User: What is the starting design, and how does it sit on its target?

Target: MKKKLKKQGNSKIVKVVIDTNVLVSGLLTPNGNSAKIISLLLNEKIKILYDNRILEEYKEVLSRDRFGFNYEYIDALIEFIKQDGIFILAEPIADRIKDENDKKFLEVARSGDAKYLITGNKAHFPEEKIIVNPTGFLESL

Starting binder: MTPEEQRDKNFAKLYLLVILYFPEGIISNEEDFQEFLEEYKDEIDPEIAEFIRKVFEELMEERRKANQ

Predicted complex (target, then binder):
């Protein structure tokens, strides 16, 4: 059960912001690209940036009954992120974004100097090089 | 990070990995579980080991019932 990639010697660990839909997809679809990203996070190969608004969204969305996720699992994921991730005091974005709920991810990504914002729905965000879907993120490794 | 915070992180990490790896087939039997324990041994103390063993056994039982 040996993971292949521990050989990025002098590289800094990649900092990312993860859109909630990636966490949902990763928990619903074993062996999918989003699940691989969760595995990288849990094995500390990437660092997640967050603030309290993002954590609150994670907990609210992942707890929706239609997903059937175990509450203990969700609590463990939130606790892992709090312990392993990097809390960002995000600066507000003056730019207009069509979905205000998405602003917090971009605010944290910019303020925390994230290399990527990983989302299952790039159309919700401005066209920027840091905005990638799960497939694009994995190809960048 | 305090030793207690590190242990809490390890607890969450190992629990999450067992739940993630089981449906993927990475941990699907006792041999796989023993390999997992060896791979992460530096992060597993006796209390964590006992807990994740129970999680693994519950997953095995649910799979067994689903296959009936």
């Amino acid at each position: 059960m040996k993971k292949k990639l521990k050989k990025q010697g002098n590289s800094k660990i990649v900092k990312v912001v993860i859109d909630t839909n990636v966490l949902v997809s990763g928990l619903l679809t074993p062996n999918g690209n989003s699940a691989k990203i969760i595995s990288l996070l849990l094995n500390e190969k990437i660092k997640i940036l967050y603030d309290n608004r993002i954590l609150e969204e994670y907990k609210e969305v992942l707890s929706r009954d239609r997903f059937g996720f175990n509450y203990e699992y969700i609590d463990a994921l939130i606790e892992f992120i709090k312990q392993d991730g990097i809390f960002i005091l995000a600066e507000p974005i003056a730019d207009r974004i069509k979905d205000e709920n998405d602003k917090k991810f971009l605010e944290v990504a910019r303020s925390g100097d994230a290399k990527y914002l990983i989302t299952g729905n790039k159309a919700h965000f401005p066209e920027e090089k840091i905005i990638v879907n799960p497939t694009g993120f994995l190809e960048s490794l | 990070m305090t030793p207690e915070e590190q242990r809490d992180k390890n607890f969450a990490k190992l629990y999450l990995l067992v739940i993630l790896y089981f449906p993927e087939g990475i941990i699907s039997n006792e041999e796989d579980f023993q390999e997992f324990l060896e791979e992460y041994k530096d992060e597993i103390d006796p209390e964590i080991a006992e807990f994740i063993r129970k999680v693994f056994e519950e997953l095995m039982e649910e799979r067994r019932k689903a296959n009936q």

Reply: The target is a putative bacterial PIN-family toxin, and the design is a 68-residue minibinder. All structures and binding effects here are inferred by computation, not observed.

The binder's first helix supplies most of the interface. Its Ala12, Tyr15, Leu16, Leu17, Ile19 and Leu20 cover a largely hydrophobic surface that includes target Ile38, Leu42, Tyr73, Ala76, Leu77 and Phe80. At one end, binder Lys9 and Lys13 form salt bridges with target Glu44, and Lys9 also pairs with target Asp84. Toward the other, binder Tyr21 hydrogen-bonds to target Ser39 and Asn43, while binder Pro23 and Glu24 meet the loop at target Pro30.

User: Is binding lost with Leu17→Phe?

Reply: Yes, predicted binding declines sharply. The ring keeps leucine's contact with target Leu42 and reaches target Asn43, but binder Tyr40 loses its hydrogen bond to that asparagine, and binder Leu20 leaves target Ser39. The extra bulk probably disturbs its neighbors.

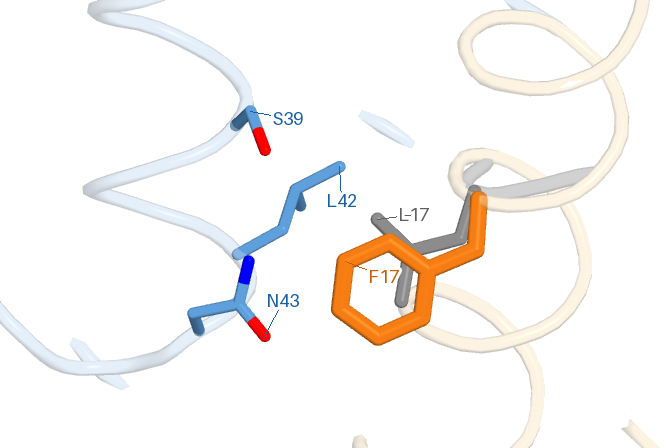
Leu17→Phe beside target Ser39, Leu42 and Asn43, with the old side chain gray, the new one orange and target residues blue. The close-ups each come from a single predicted structure, whose polar contacts are dashed; a bond that most other predictions lack is treated as absent in the text.

User: Can Leu20→Phe/Ile44→Met out-bind the incumbent, the best design so far?

Reply: No, it is predicted to fall short. Phe20 adds target Leu27 and Ala35 to leucine's partners, Ile38 and Ser39, but binder Tyr21 loses its bond to Ser39 and binder Pro23 leaves target Pro30. Binder position 44 makes no steady contact either way. The ring may shift the helix end, though neither mutation is isolated.

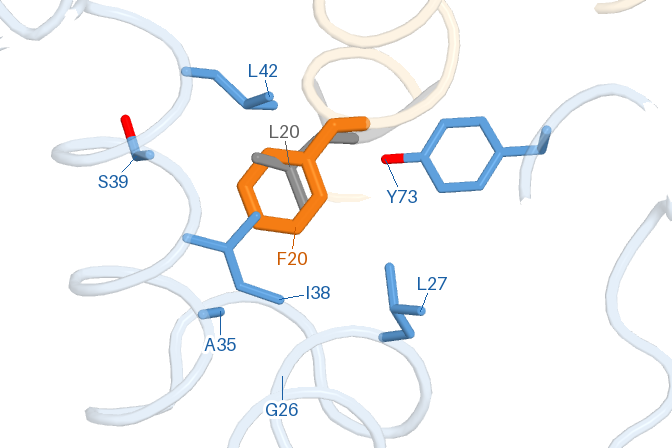
Leu20→Phe near target Leu27, Ala35, Ile38 and Ser39.

User: How does binding shift, if at all, with Arg7→Phe/Glu24→Gln?

Reply: It shifts upward in the predictions, and this design becomes the incumbent. Glu24 lay against target Pro30 and Asn31, whereas Gln24 hydrogen-bonds to the Pro30 backbone, plausibly because an amide can donate a hydrogen where a carboxylate cannot. Binder Leu20 loses target Ile38, and binder Tyr21 its bond to target Ser39. Position 7 has no steady target contact before or after, but could still contribute, so both mutations share the credit and carry forward.

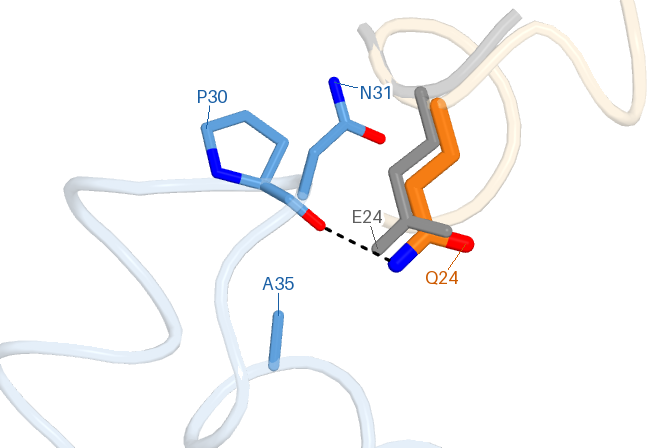
Glu24→Gln beside target Pro30 and Asn31.

User: Does Asp8→Lys cost any binding?

Reply: No, predicted binding is about the same, so the incumbent stays. Asp8 sits near the like charge of target Glu79. Lysine removes that pairing but only grazes target Glu79 and Gln83, perhaps too loosely to matter.

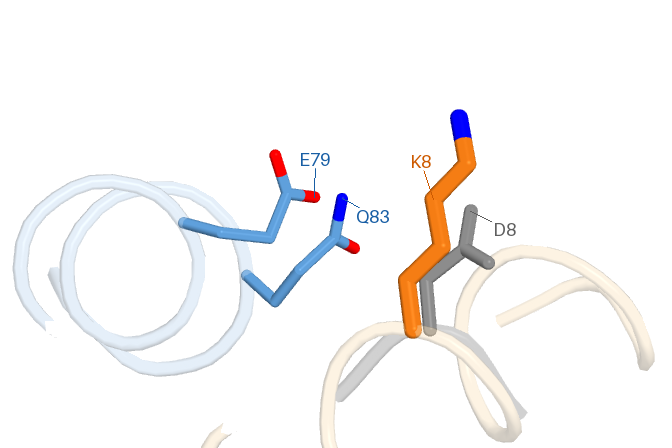
Asp8→Lys near target Glu79 and Gln83.

User: Can Glu5→Gln beat the incumbent?

Reply: No, the predictions make it a tie. Glutamate just brushes target Gln83, and neutral glutamine settles more closely against it, but this peripheral contact seems worth little.

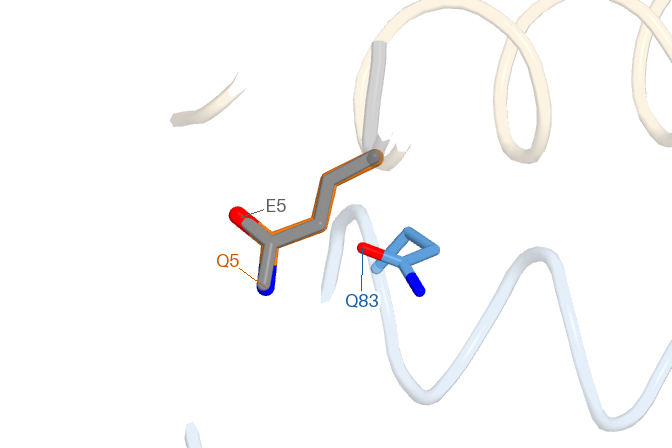
Glu5→Gln beside target Gln83.

User: Which way does binding move with Ala12→Gly?

Reply: Far downward, by prediction. Alanine nestles against target Ala76, Glu79 and Phe80, while glycine keeps only a faint touch on Ala76. Removing the methyl group probably leaves a gap, and glycine also tends to destabilize helices.

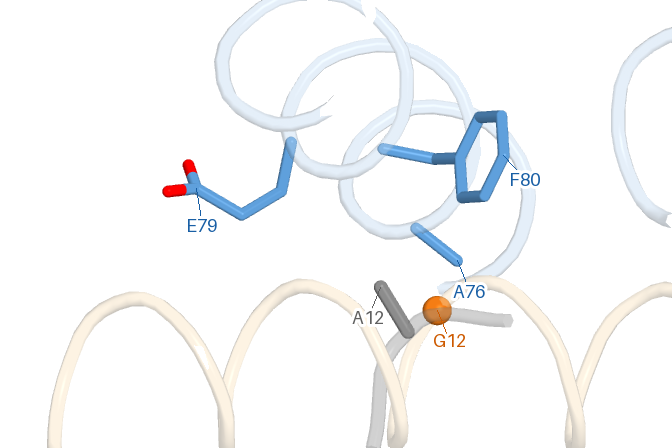
Ala12→Gly facing target Ala76, Glu79 and Phe80.

User: Is binding lost with Leu16→Phe/Glu39→Leu?

Reply: Yes, the computed decline is large. Leu16 fits among target Leu42, Tyr73, Ala76 and Leu77, while phenylalanine gives up Ala76 and reaches target Leu27. Binder position 39 trades target Lys4 for Leu5, Lys6 and Lys7, putting a greasy side chain beside positive charges. Either mutation could be responsible.

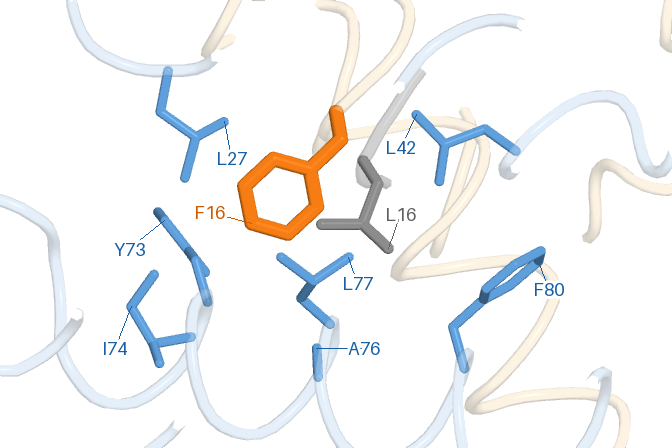
Leu16→Phe among target Leu27, Leu42, Tyr73, Ala76 and Leu77.

User: Can Lys13→Leu out-bind the incumbent?

Reply: No, it is expected to fall far short. Leucine keeps lysine's contact with target Phe80 and adds target Leu42, but cannot form the salt bridge to target Glu44. Extra hydrophobic contact apparently does not replace that charge pair.

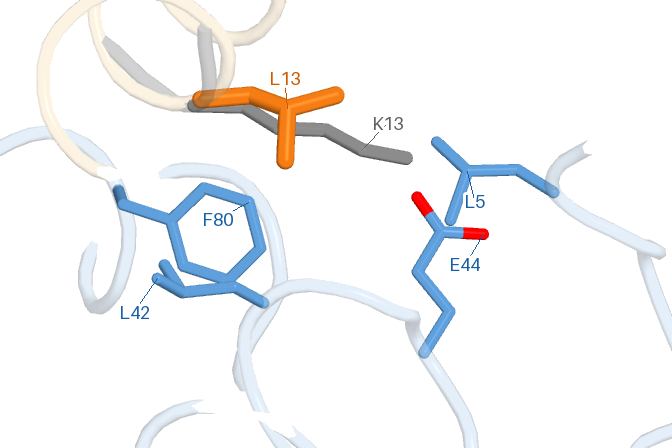
Lys13→Leu near target Leu42, Glu44 and Phe80.

User: How does binding shift with Glu5→Gln/Leu16→Phe?

Reply: Predicted binding shifts steeply downward. Gln5 only skims target Gln83, and Phe16 again loses target Ala76, this time reaching target Leu27 and Ile38. Since Glu5→Gln alone is neutral, phenylalanine is the likely cause. It touches more of the target but seems to fit less well.

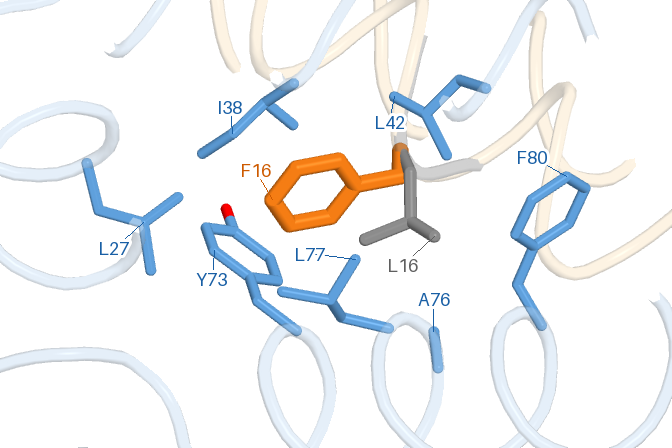
Leu16→Phe among target Leu27, Ile38, Leu42, Tyr73, Ala76 and Leu77.

User: Does binding suffer with Lys9→Arg?

Reply: Yes, it declines in the model. Arginine keeps the salt bridges to target Glu44 and Asp84 and the contacts with target Phe80 and Gln83, but no longer lies snugly against Asp84. Binder Gln24 also loosens against target Pro30. These changes explain the loss only partly, though they suggest that shape matters alongside charge.

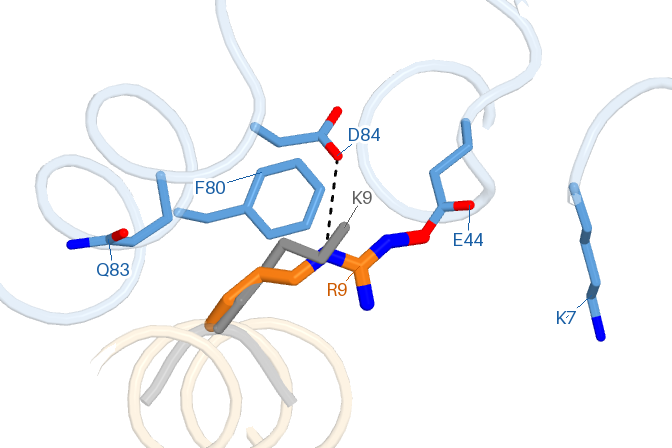
Lys9→Arg near target Glu44, Phe80, Gln83 and Asp84.

User: Can Leu17→Ile/Tyr21→Val outdo the incumbent?

Reply: No, it is predicted to trail by a wide margin. Ile17 still meets target Leu42, but Val21 has no steady contact, so tyrosine's hydrogen bond to target Asn43 is gone. Binder Ala12 also leaves target Ala76 and Phe80. Both new residues are beta-branched, which helices tend to disfavor, and their effects cannot be separated.

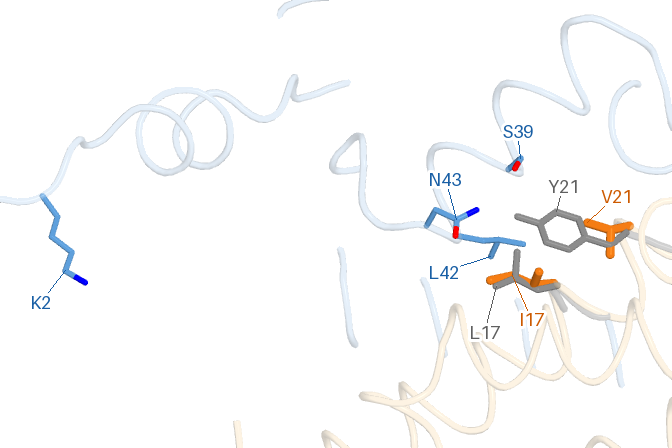
Leu17→Ile/Tyr21→Val near target Ser39, Leu42 and Asn43.

User: What happens to binding with Leu20→Val/Glu39→Pro?

Reply: The computed shift is strongly downward. Leu20 rests on target Ser39, while the shorter valine only grazes target Ile38, Ser39 and Leu42. Pro39 loses glutamate's contact with target Lys4, and neighboring binder Tyr40 loses its bond to target Asn43. Proline may distort the second helix, so valine cannot take all the blame.

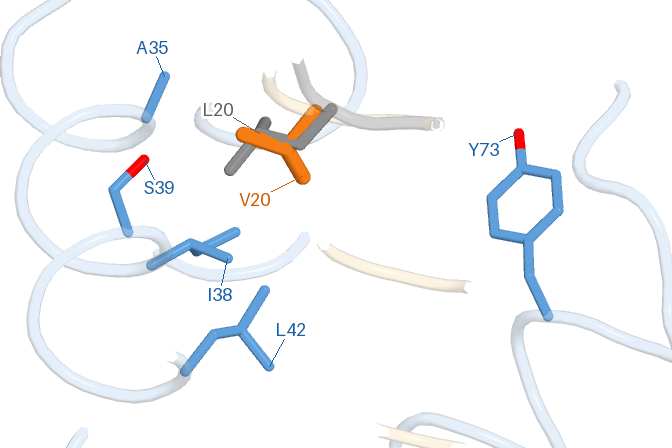
Leu20→Val near target Ile38, Ser39 and Leu42.

User: Is binding lost with Glu35→Ser?

Reply: No, it is predicted to be roughly preserved, and the incumbent stays. Glu35 touches target Met1 and hydrogen-bonds to its backbone, while serine makes no steady contact. Chain ends are often mobile, which may explain why this bond is dispensable.

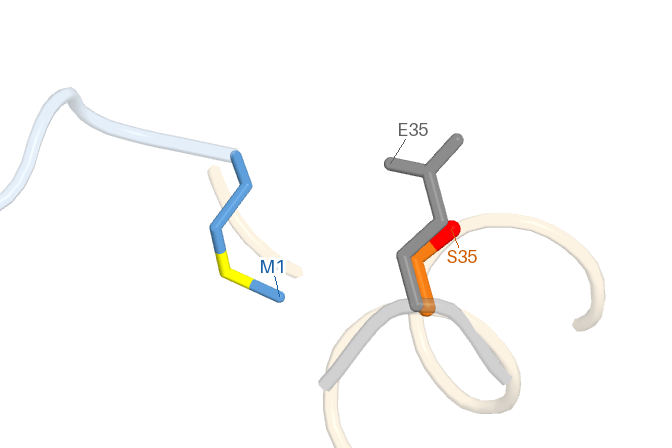
Glu35→Ser near target Met1.

User: Can Leu20→Ile bind more tightly than the incumbent?

Reply: No, it falls short in the predictions. Like valine, isoleucine swaps firm contact with target Ser39 for glancing ones with target Ile38, Ser39 and Leu42. Its size matches leucine's, so the site seems sensitive to shape.

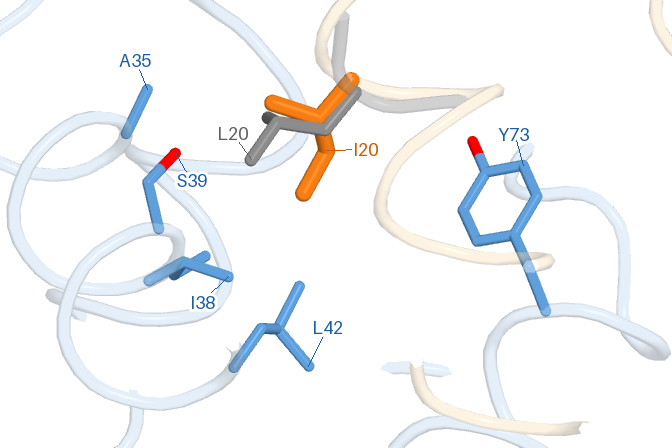
Leu20→Ile near target Ile38, Ser39 and Leu42.

User: Could you tell me how binding shifts with Lys13→Asn?

Reply: Far downward, as modelled, and the binder cannot be placed reliably, so its new contacts are unknown. Short, neutral asparagine is poorly suited to replacing lysine's salt bridge to target Glu44 or its contact with target Phe80. Together with the leucine result, this suggests a need for both length and charge.

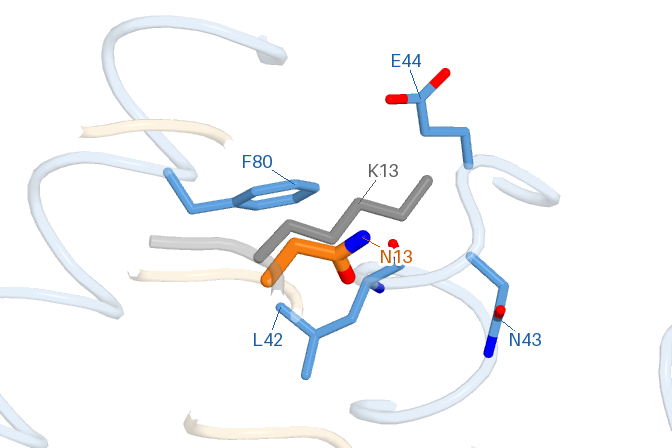
Lys13→Asn near target Glu44 and Phe80.

User: Does Lys9→Leu weaken binding?

Reply: Yes, predicted binding declines. Leucine still lies against target Phe80 and Gln83, and a backbone hydrogen bond to Gln83 appears, but the salt bridges to target Glu44 and Asp84 vanish. Binder Ala12 also loses Phe80. Since arginine falls short too, lysine's advantage is probably positive charge on a slim chain.

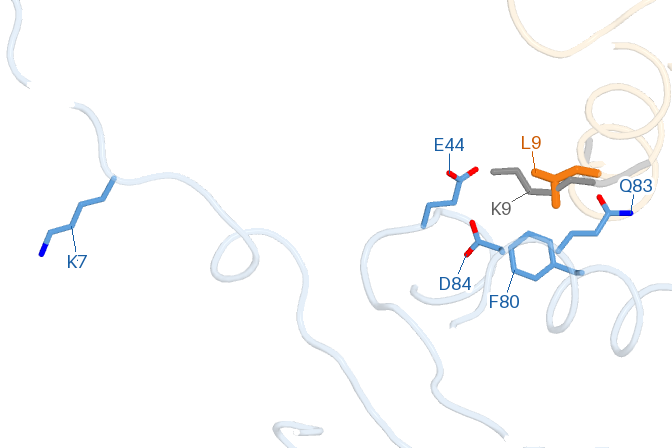
Lys9→Leu near target Glu44, Phe80, Gln83 and Asp84.

User: Can Lys9→Asn/Leu16→Ser out-bind the incumbent?

Reply: No, it is computed to fall well behind. Asn9 loses the salt bridges and keeps only target Gln83. Ser16 retains target Leu42 and Tyr73 but loses Ala76 and Leu77, probably leaving the hydrophobic site underfilled. Both mutations plausibly hurt.

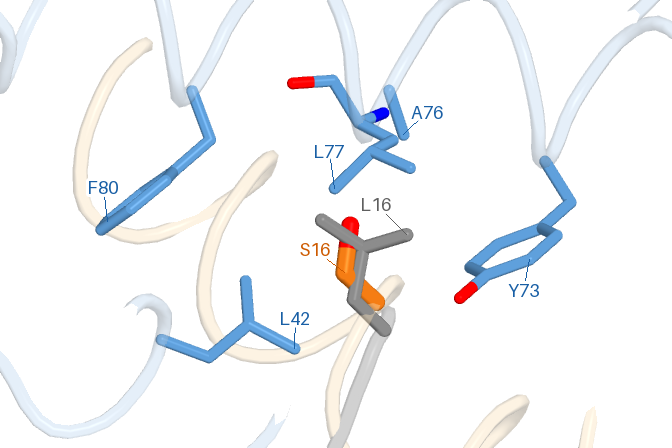
Leu16→Ser among target Leu42, Tyr73, Ala76 and Leu77.

User: How does binding shift, if at all, with Pro23→Ser?

Reply: It is predicted to shift upward, making this design the incumbent. Both side chains rest against target Pro30, so the contacts do not explain the gain. Serine may let the end of the helix relax beside the target loop.

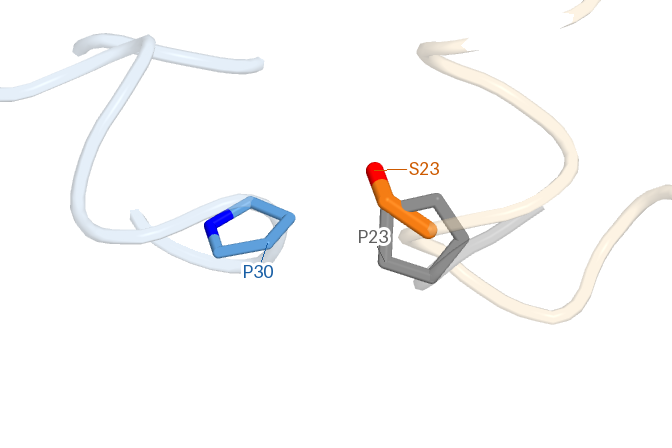
Pro23→Ser beside target Pro30.

User: Which design is best overall?

Reply: The one carrying Arg7→Phe/Pro23→Ser/Glu24→Gln. It is predicted to bind far better than the start, with a confidently modelled interface.

Final binder: MTPEEQFDKNFAKLYLLVILYFSQGIISNEEDFQEFLEEYKDEIDPEIAEFIRKVFEELMEERRKANQ

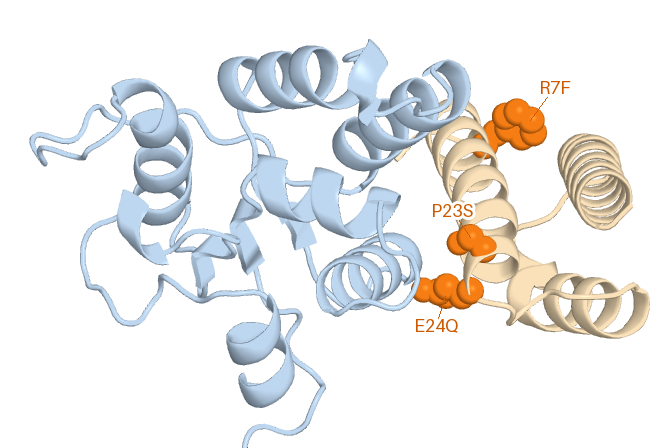
The whole final complex, with the target pale blue, the binder pale orange and the side chains that differ from the start as orange spheres.

User: What does this target want from a binder?

Reply: The predictions favor a helix whose side chains closely match the hydrophobic surface. That means binder Ala12 against target Ala76 and Phe80, Leu16 among target Leu42, Tyr73 and Leu77, Leu17 on target Leu42, and Leu20 on target Ser39. They favor lysines at binder positions 9 and 13, facing the acidic patch of target Glu44 and Asp84.

Binder Tyr21 and Tyr40 hydrogen-bond to target Asn43 and look worth keeping, though neither is tested alone. Beside target Pro30, the predictions favor small, polar Ser23 and the hydrogen-bond donor Gln24, the latter tested only with Phe7. Binder positions 5, 8 and 35 tolerate the mutations tried.

The predictions disfavor aromatic rings at binder positions 16 and 17 and probably 20, beta-branching at 20, glycine at 12, and replacing either lysine. On this surface, fit appears to count for more than added contact.